# Side-chain replacements in a minibinder against soluble guanylate cyclase 89Db

The target was soluble guanylate cyclase 89Db, from Arthropoda.

Target sequence: MYGMLLESIQHFVQEEYGEEVWSQVLEESGFKNAVFTTHKVYPDILIPKLALACSKFSNSEAKVDDFLRFFGRCFVMFFTHYGYDTLIRASGRYFRDFLNGIDNLHHQIRFSYPKMQSPSFYVESEDIGGARLHYRSKRTGFGYYVIGQLIQIAQQFYGLDLKVTMLTSAENNDDLSESHLIYDLR

Starting minibinder sequence: QKYLTFNEILSRFVEAMNEADDDDNDAKEEAVLFAMRSFLELLKSDDPDERYKASITRLYLILNFEDFFN

In silico complex, binder last:
């Protein structure tokens, strides 16, 4: 996980719950006194660990899944501090073009680097009422994190109030080490 | 030219990934970090298509960073 994502989590957890809660979350996650560096790489497992610790120490009824969704939003909100929403809005593109652009980028890289195991975003269908998005990744437990990102991207970059429902039919896949989630996007 | 183009950055990134040994995660990490820094600079381009492609590609790389290793 790129350190910028963790900086976004630290920023918004400190803002929402205070520095003492953040200190407790770091200690519970096994990273006490950690200072996340923007350009350093950290294990992906840290995101679920931080979400679990937040559910324990936030003094709220929010659960792990709510904090995962919040963390997904945190990253996108952090990008807007650097004016990325202005650049993307000025492009004149729609949210569907973003989804297709991510899918095209995935295939472009994989064609030239076939060893790539990065997650895929595949748009199965698109109609007047929405789209069906397939997410495949080696990461497990990131389903709500992705929901948070999609909702925040739609809102801040495209001005859309996106509804995302996690469909569970694809969770009967044969590979438990790979996550395959289907999202209904409205 | 002040900035590398999107295609130049992507080409160098993929070349660096293919040159790295399969178990050399340090070389792969350097390649991804090069791409991320280069796309950040590309956000200053006068070409709106180059800025857009840089923006979505940075997001993609950050979200999927560890998937380029192993």
């Amino acid at each position: 996980m790129y350190g910028m994502l963790l900086e976004s989590i630290q920023h918004f957890v400190q803002e929402e719950y205070g520095e003492e809660v953040w200190s407790q979350v770091l200690e519970e996650s096994g990273f006490k006194n950690a200072v996340f560096t923007t350009h350093k790489v950290y294990p992906d497992i840290l995101i679920p660990k931080l979400a679990l610790a937040c559910s324990k120490f936030s003094n709220s009824e929010a659960k792990v899944d709510d904090f995962l969704r919040f963390f997904g939003r945190c990253f996108v909100m952090f990008f807007t501090h650097y004016g990325y929403d202005t650049l993307i809005r000025a492009s004149g593109r729609y949210f569907r073009d973003f989804l297709n652009g991510i899918d095209n980028l995935h295939h472009q890289i994989r064609f030239s680097y076939p060893k790539m195991q990065s997650p895929s975003f595949y748009v199965e269908s698109e109609d007047i009422g929405g789209a069906r998005l397939h997410y495949r990744s080696k990461r497990t437990g990131f389903g709500y994190y992705v929901i948070g990102q999609l909702i925040q991207i739609a809102q801040q970059f495209y001005g859309l109030d996106l509804k995302v429902t996690m469909l569970t039919s694809a969770e009967n896949n044969d590979d438990l080490s790979e996550s395959h989630l289907i999202y209904d996007l409205r | 030219q002040k900035y590398l183009t999107f295609n130049e950055i992507l080409s160098r990134f993929v070349e660096a990934m293919n040159e790295a040994d399969d178990d050399d995660n340090d070389a792969k990490e350097e390649a991804v970090l090069f791409a991320m820094r280069s796309f950040l600079e590309l956000l200053k381009s006068d070409d709106p298509d180059e800025r857009y492609k840089a923006s979505i590609t940075r997001l993609y790389l950050i979200l999927n960073f560890e998937d380029f290793f192993n």

All structures and binding effects described here were computed, and none was measured.

## Helix 3 and the neighbouring helices

Round 1 tested N64F in binder helix 3, and predicted affinity increased. The asparagine had rested against target S118. With phenylalanine the pose shifted, and the ring lay among target H106, M116, P119, F121 and Y135. This largely aromatic and nonpolar pocket probably suited a ring better than a small amide, although contacts also changed elsewhere. The variant became the template, the best design so far and the basis for further replacements.

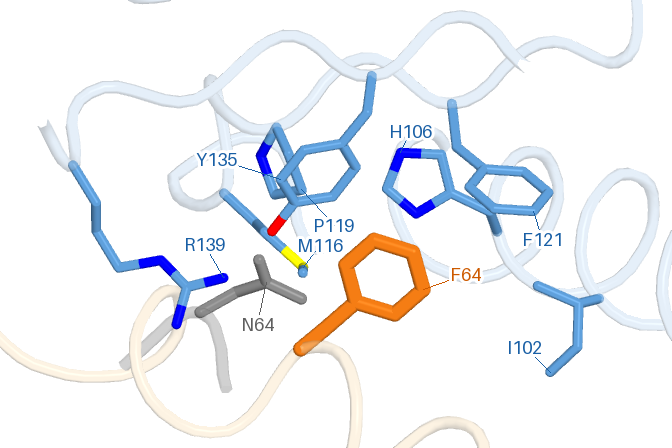
N64F, with the old side chain in gray, the new one in orange, and target residues including H106, M116, P119, F121 and Y135 in blue. Dashes in these pictures mark polar contacts in a single prediction; the text follows the consensus of the predictions, so the two can differ.

In round 2, I56F in helix 3 left predicted affinity about the same. Isoleucine already touched target F98, G101 and I102, and phenylalanine kept those neighbours while extending to L105. The hydrophobic patch seemed to accept either shape, with no evident reward for extra bulk. The template kept I56.

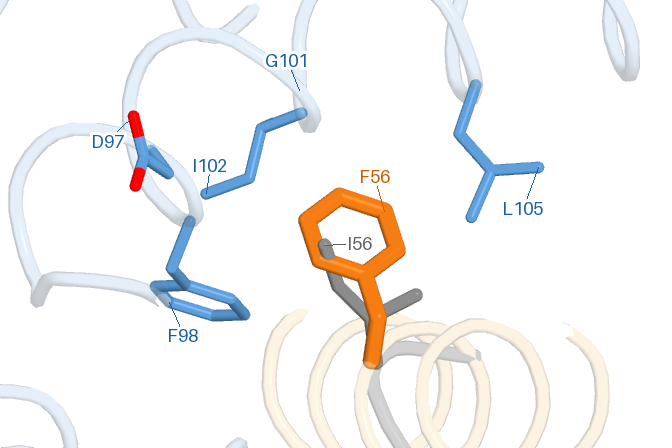
I56F beside target F98, G101, I102 and L105.

Round 3 introduced K44V in helix 2, which performed on a par with the template in silico. Both side chains leaned on target Y84, suggesting that the contact needed neither the charge nor the length of lysine. The replacement was not carried forward.

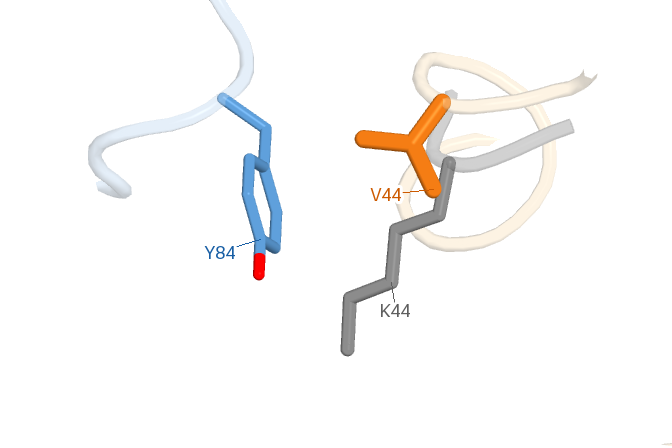
K44V next to target Y84.

With L59R in helix 3, round 4 saw predicted affinity decrease sharply. Leucine had nestled among target F98, I153 and F157. The arginine variant could not be placed reliably on the target, so its contacts were unknown. A likely cause was the cost of burying a long, charged side chain among hydrocarbon groups that cannot replace its hydrogen bonds to water. L59 stayed.

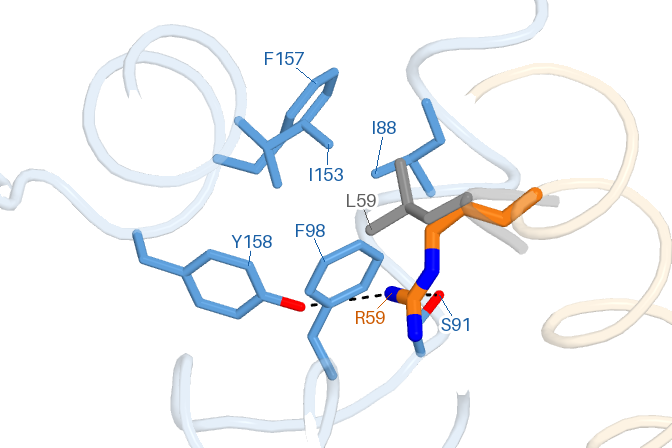
L59R shown with target I88, F98, I153 and F157.

Round 5 tried F68W at the end of helix 3, with no appreciable change in predicted affinity. Phenylalanine had contacted target Y113 and M116, whereas tryptophan retained only M116. The larger ring found no additional partner, and the template kept F68.

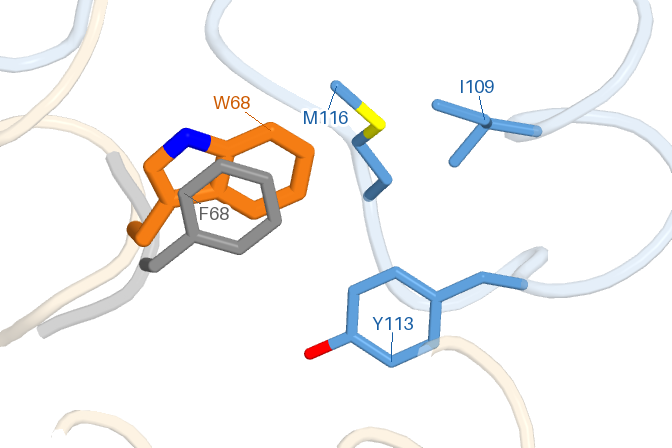
F68W near target I109, Y113 and M116.

The helix 1 replacement M17K, in round 6, underperformed the template by a wide margin in silico. Methionine had lain against target Y113, while lysine met target M116 in a shifted pose. Binder N18 also lost its hydrogen bonds to target S112 and K115. Methionine pairs well with aromatic rings, and exchanging it for a charged group may have unseated this stretch of helix. M17 was retained.

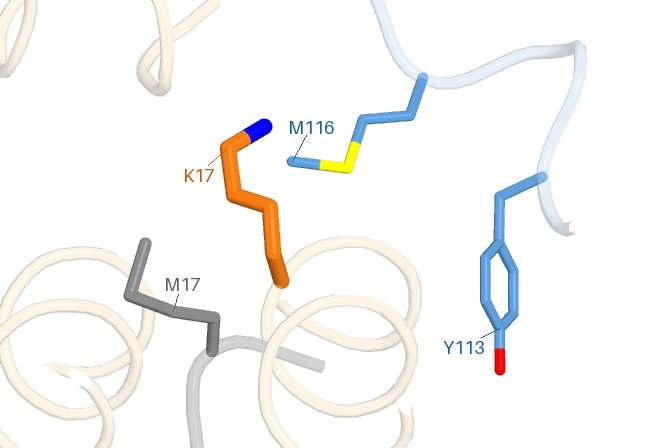
M17K with target Y113 and M116.

Round 7 returned to helix 3 with F64Q, and predicted affinity decreased. Of the target pocket that had surrounded the ring, glutamine reached only P119, and the pose moved. Glutamine is longer than the original asparagine, so the result suggested that added length could not stand in for a broad nonpolar surface. F64 remained in the template.

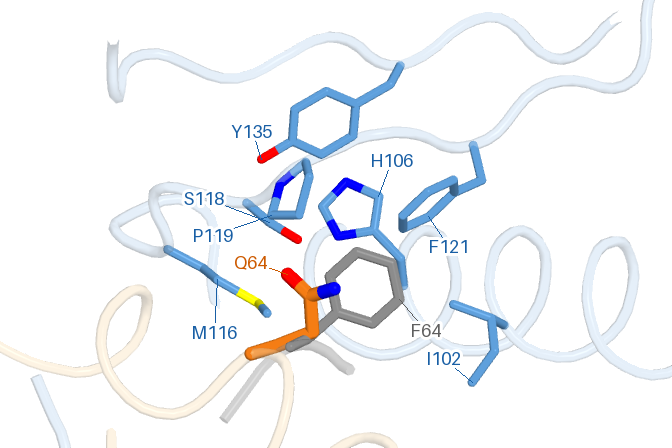
F64Q among target H106, M116, P119, F121 and Y135.

## Helix 2 near target Y2 and H39

In round 8, D26N roughly matched the template in silico. Aspartate had only grazed target H39, whereas asparagine settled against it and formed a hydrogen bond. Such a bond may gain little when it merely replaces bonds to water, and binder L43 and K44 also lost contact with target Y84. The template kept D26.

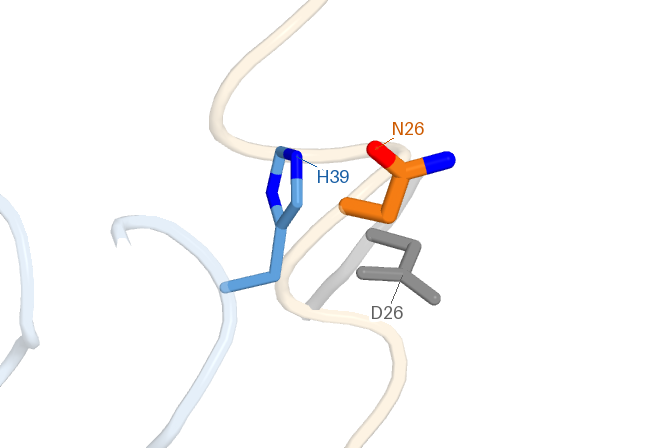
D26N beside target H39.

Round 9 made the replacement E29F, which outperformed the template in silico. Glutamate had touched target Y2 and M4 and hydrogen-bonded to Y2. Phenylalanine gave up that bond but kept both neighbours and also reached target T38 and H39, while binder D26 picked up hydrogen bonds to Y2. The ring probably covered this partly aromatic surface more fully than the carboxylate had. E29F joined N64F in the template.

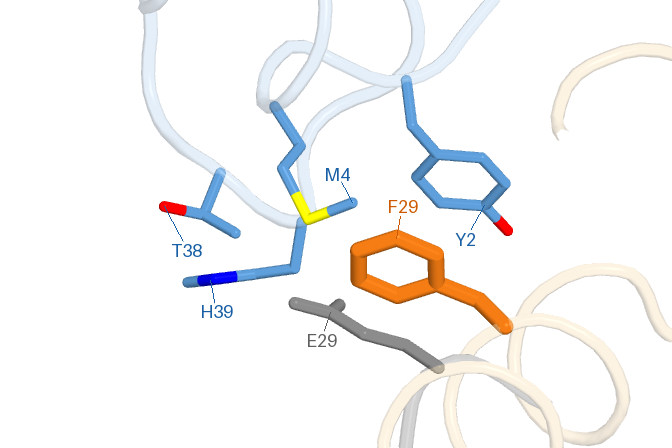
E29F with target Y2, M4, T38 and H39.

## Along the contact face of helix 3

Y52S followed in round 10 and brought a large decrease in predicted affinity. Tyrosine had rested against target S91 and R93. Serine hydrogen-bonded to S91 but no longer reached R93, and nearby binder S55 lost contact with target I88. The new polar bonds apparently could not make up for the broad surface of the ring. Y52 stayed.

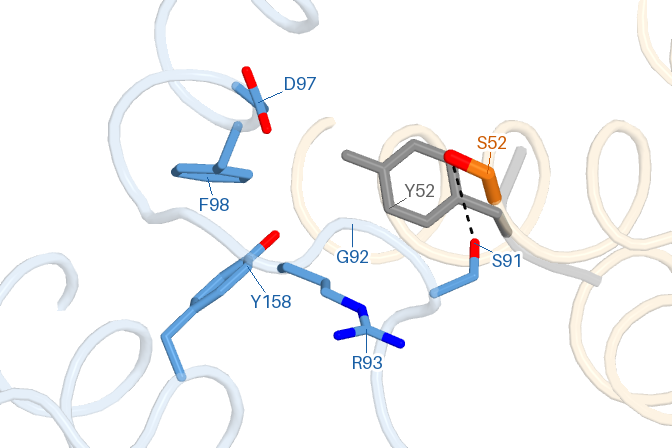
Y52S near target S91, G92, R93 and D97.

Round 11 examined F64Y, and predicted affinity held about steady. In the current template, phenylalanine contacted target F121 and Y135, while tyrosine lay against M116, P119 and F121. Taken with the asparagine and glutamine variants, this pointed to a pocket that favored an aromatic ring and was largely indifferent to an added hydroxyl. The template kept F64.

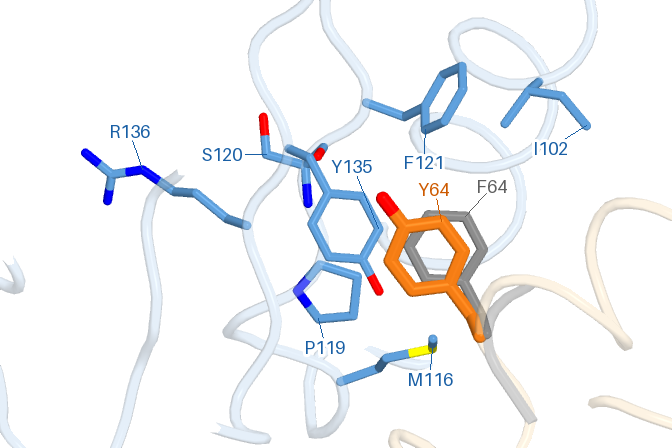
F64Y among target M116, P119, F121 and Y135.

In round 12, T57G increased predicted affinity. Threonine had pressed against target L105, which glycine scarcely reached. However, binder F6 and L10 in helix 1 now met L105, and binder I56 gained contact with target G101. Glycine usually costs helix stability, but removing the branched side chain may have let the surrounding hydrophobic residues close in. T57G was carried forward with N64F and E29F.

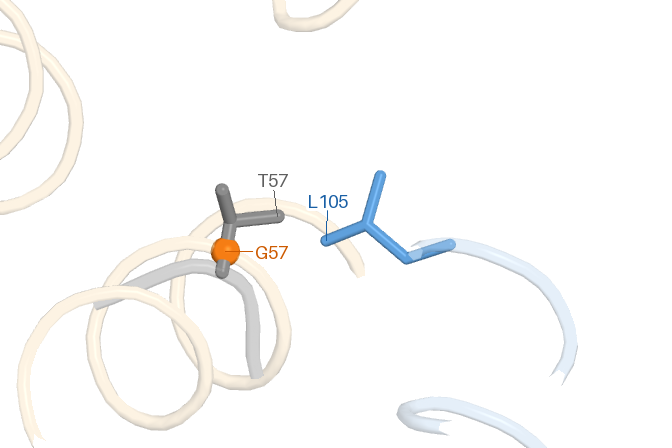
T57G next to target L105.

The D67A variant of round 13 was about level with the new template in silico. Aspartate had touched target P119 and hydrogen-bonded to Y135 and S137, while alanine made only glancing contact with M116, S118 and P119. Either those bonds contributed little overall, or changes elsewhere compensated, such as a salt bridge gained between binder D49 and target R93. D67 was retained.

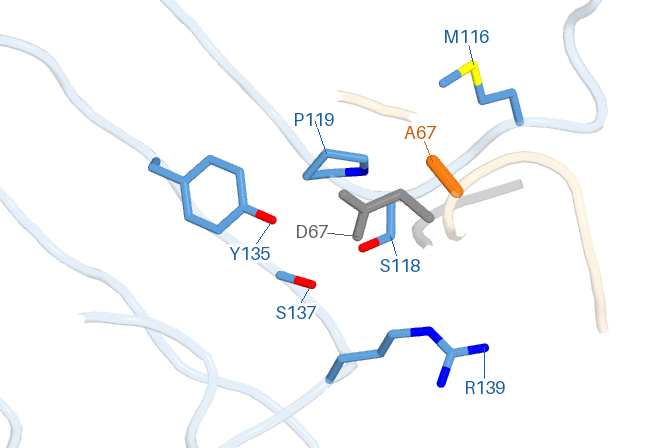
D67A with target M116, S118, P119, Y135 and S137.

Round 14 put D67L at the same position, and this variant underperformed in silico. Leucine lay against target M116 and P119, without the bonds to Y135 and S137. Because alanine had lost the same bonds at no apparent cost, their loss alone was an unlikely explanation. The bulk of leucine may instead have fitted poorly beside these polar groups. The template again kept D67.

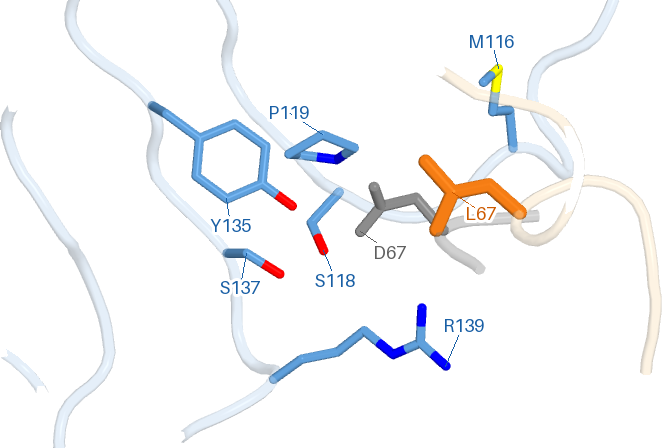
D67L with target M116, P119, Y135, S137 and R139.

## Around target F79 and Y113

For R58F in helix 3, tested in round 15, predicted affinity was essentially unchanged. Arginine had lain along target F79 and hydrogen-bonded to its backbone, and phenylalanine preserved the contact without the bond. Contact between the rings may have offset that loss. The replacement was not adopted.

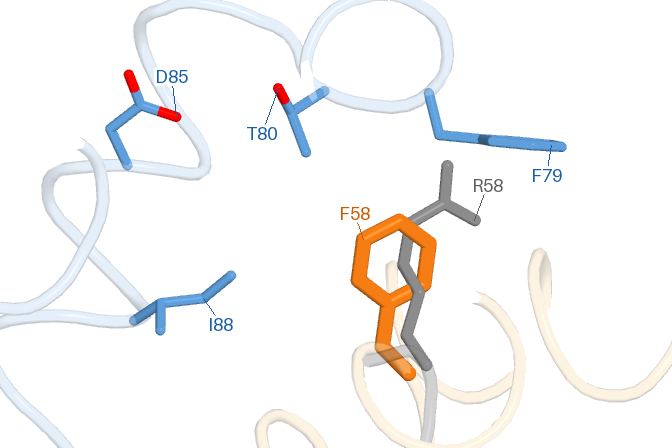
R58F near target F79, T80, D85 and I88.

Round 16 tested K28R in helix 2, which neither outperformed nor underperformed the template appreciably in silico. Lysine had just brushed target Y113, whereas arginine hydrogen-bonded to it. As with D26N, the added bond may have done little more than replace interactions with water. K28 stayed.

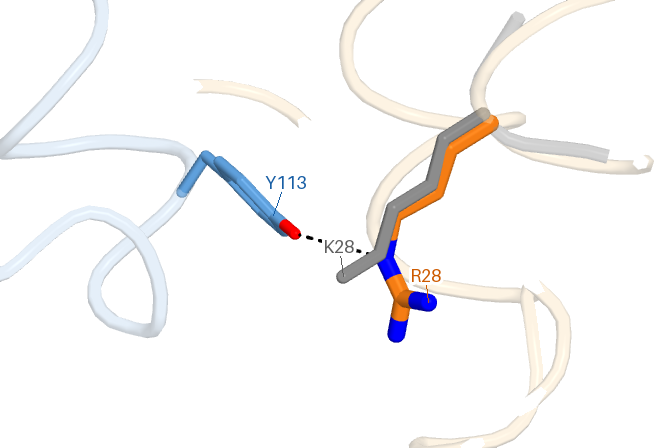
K28R beside target Y113.

## The interface as a whole

The best design overall was the template from round 12, carrying E29F, T57G and N64F. It far outperformed the starting design in silico, and its interface was predicted with confidence.

Final sequence: QKYLTFNEILSRFVEAMNEADDDDNDAKFEAVLFAMRSFLELLKSDDPDERYKASIGRLYLILFFEDFFN

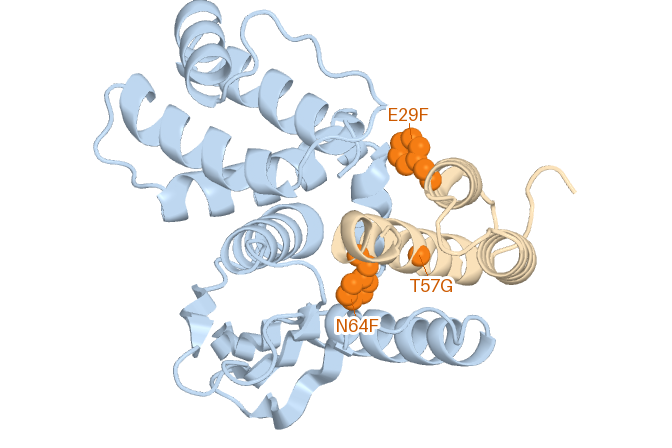
The whole final complex, with the target in pale blue, the binder in pale orange and the side chains that differ from the start as orange spheres.

The predictions favored a binder whose helix 3 laid hydrophobic and aromatic side chains along the target. They preferred leucine to arginine at binder position 59, against target F98, I153 and F157, and tyrosine to serine at position 52, beside target R93. Position 64 did best with an aromatic ring, either phenylalanine or tyrosine, near target P119 and F121. Glycine was favored over threonine at position 57, apparently leaving room around target L105. Binder Y60 and I62 also made extensive contacts, but their importance was not tested.

On the other helices, the predictions favored phenylalanine at binder position 29, across target Y2, M4, T38 and H39, and methionine at position 17, against target Y113. Binder positions 26, 28, 44, 56, 58 and 68 each tolerated the one alternative tried, and position 67 accepted aspartate or alanine.

The changes to avoid, by these predictions, were a positive charge at binder position 17 or 59, a small polar residue at 52, an amide at 64 and a bulky aliphatic side chain at 67. An extra hydrogen bond was not enough to increase predicted affinity, and the modelled gains instead accompanied a closer fit of nonpolar surfaces.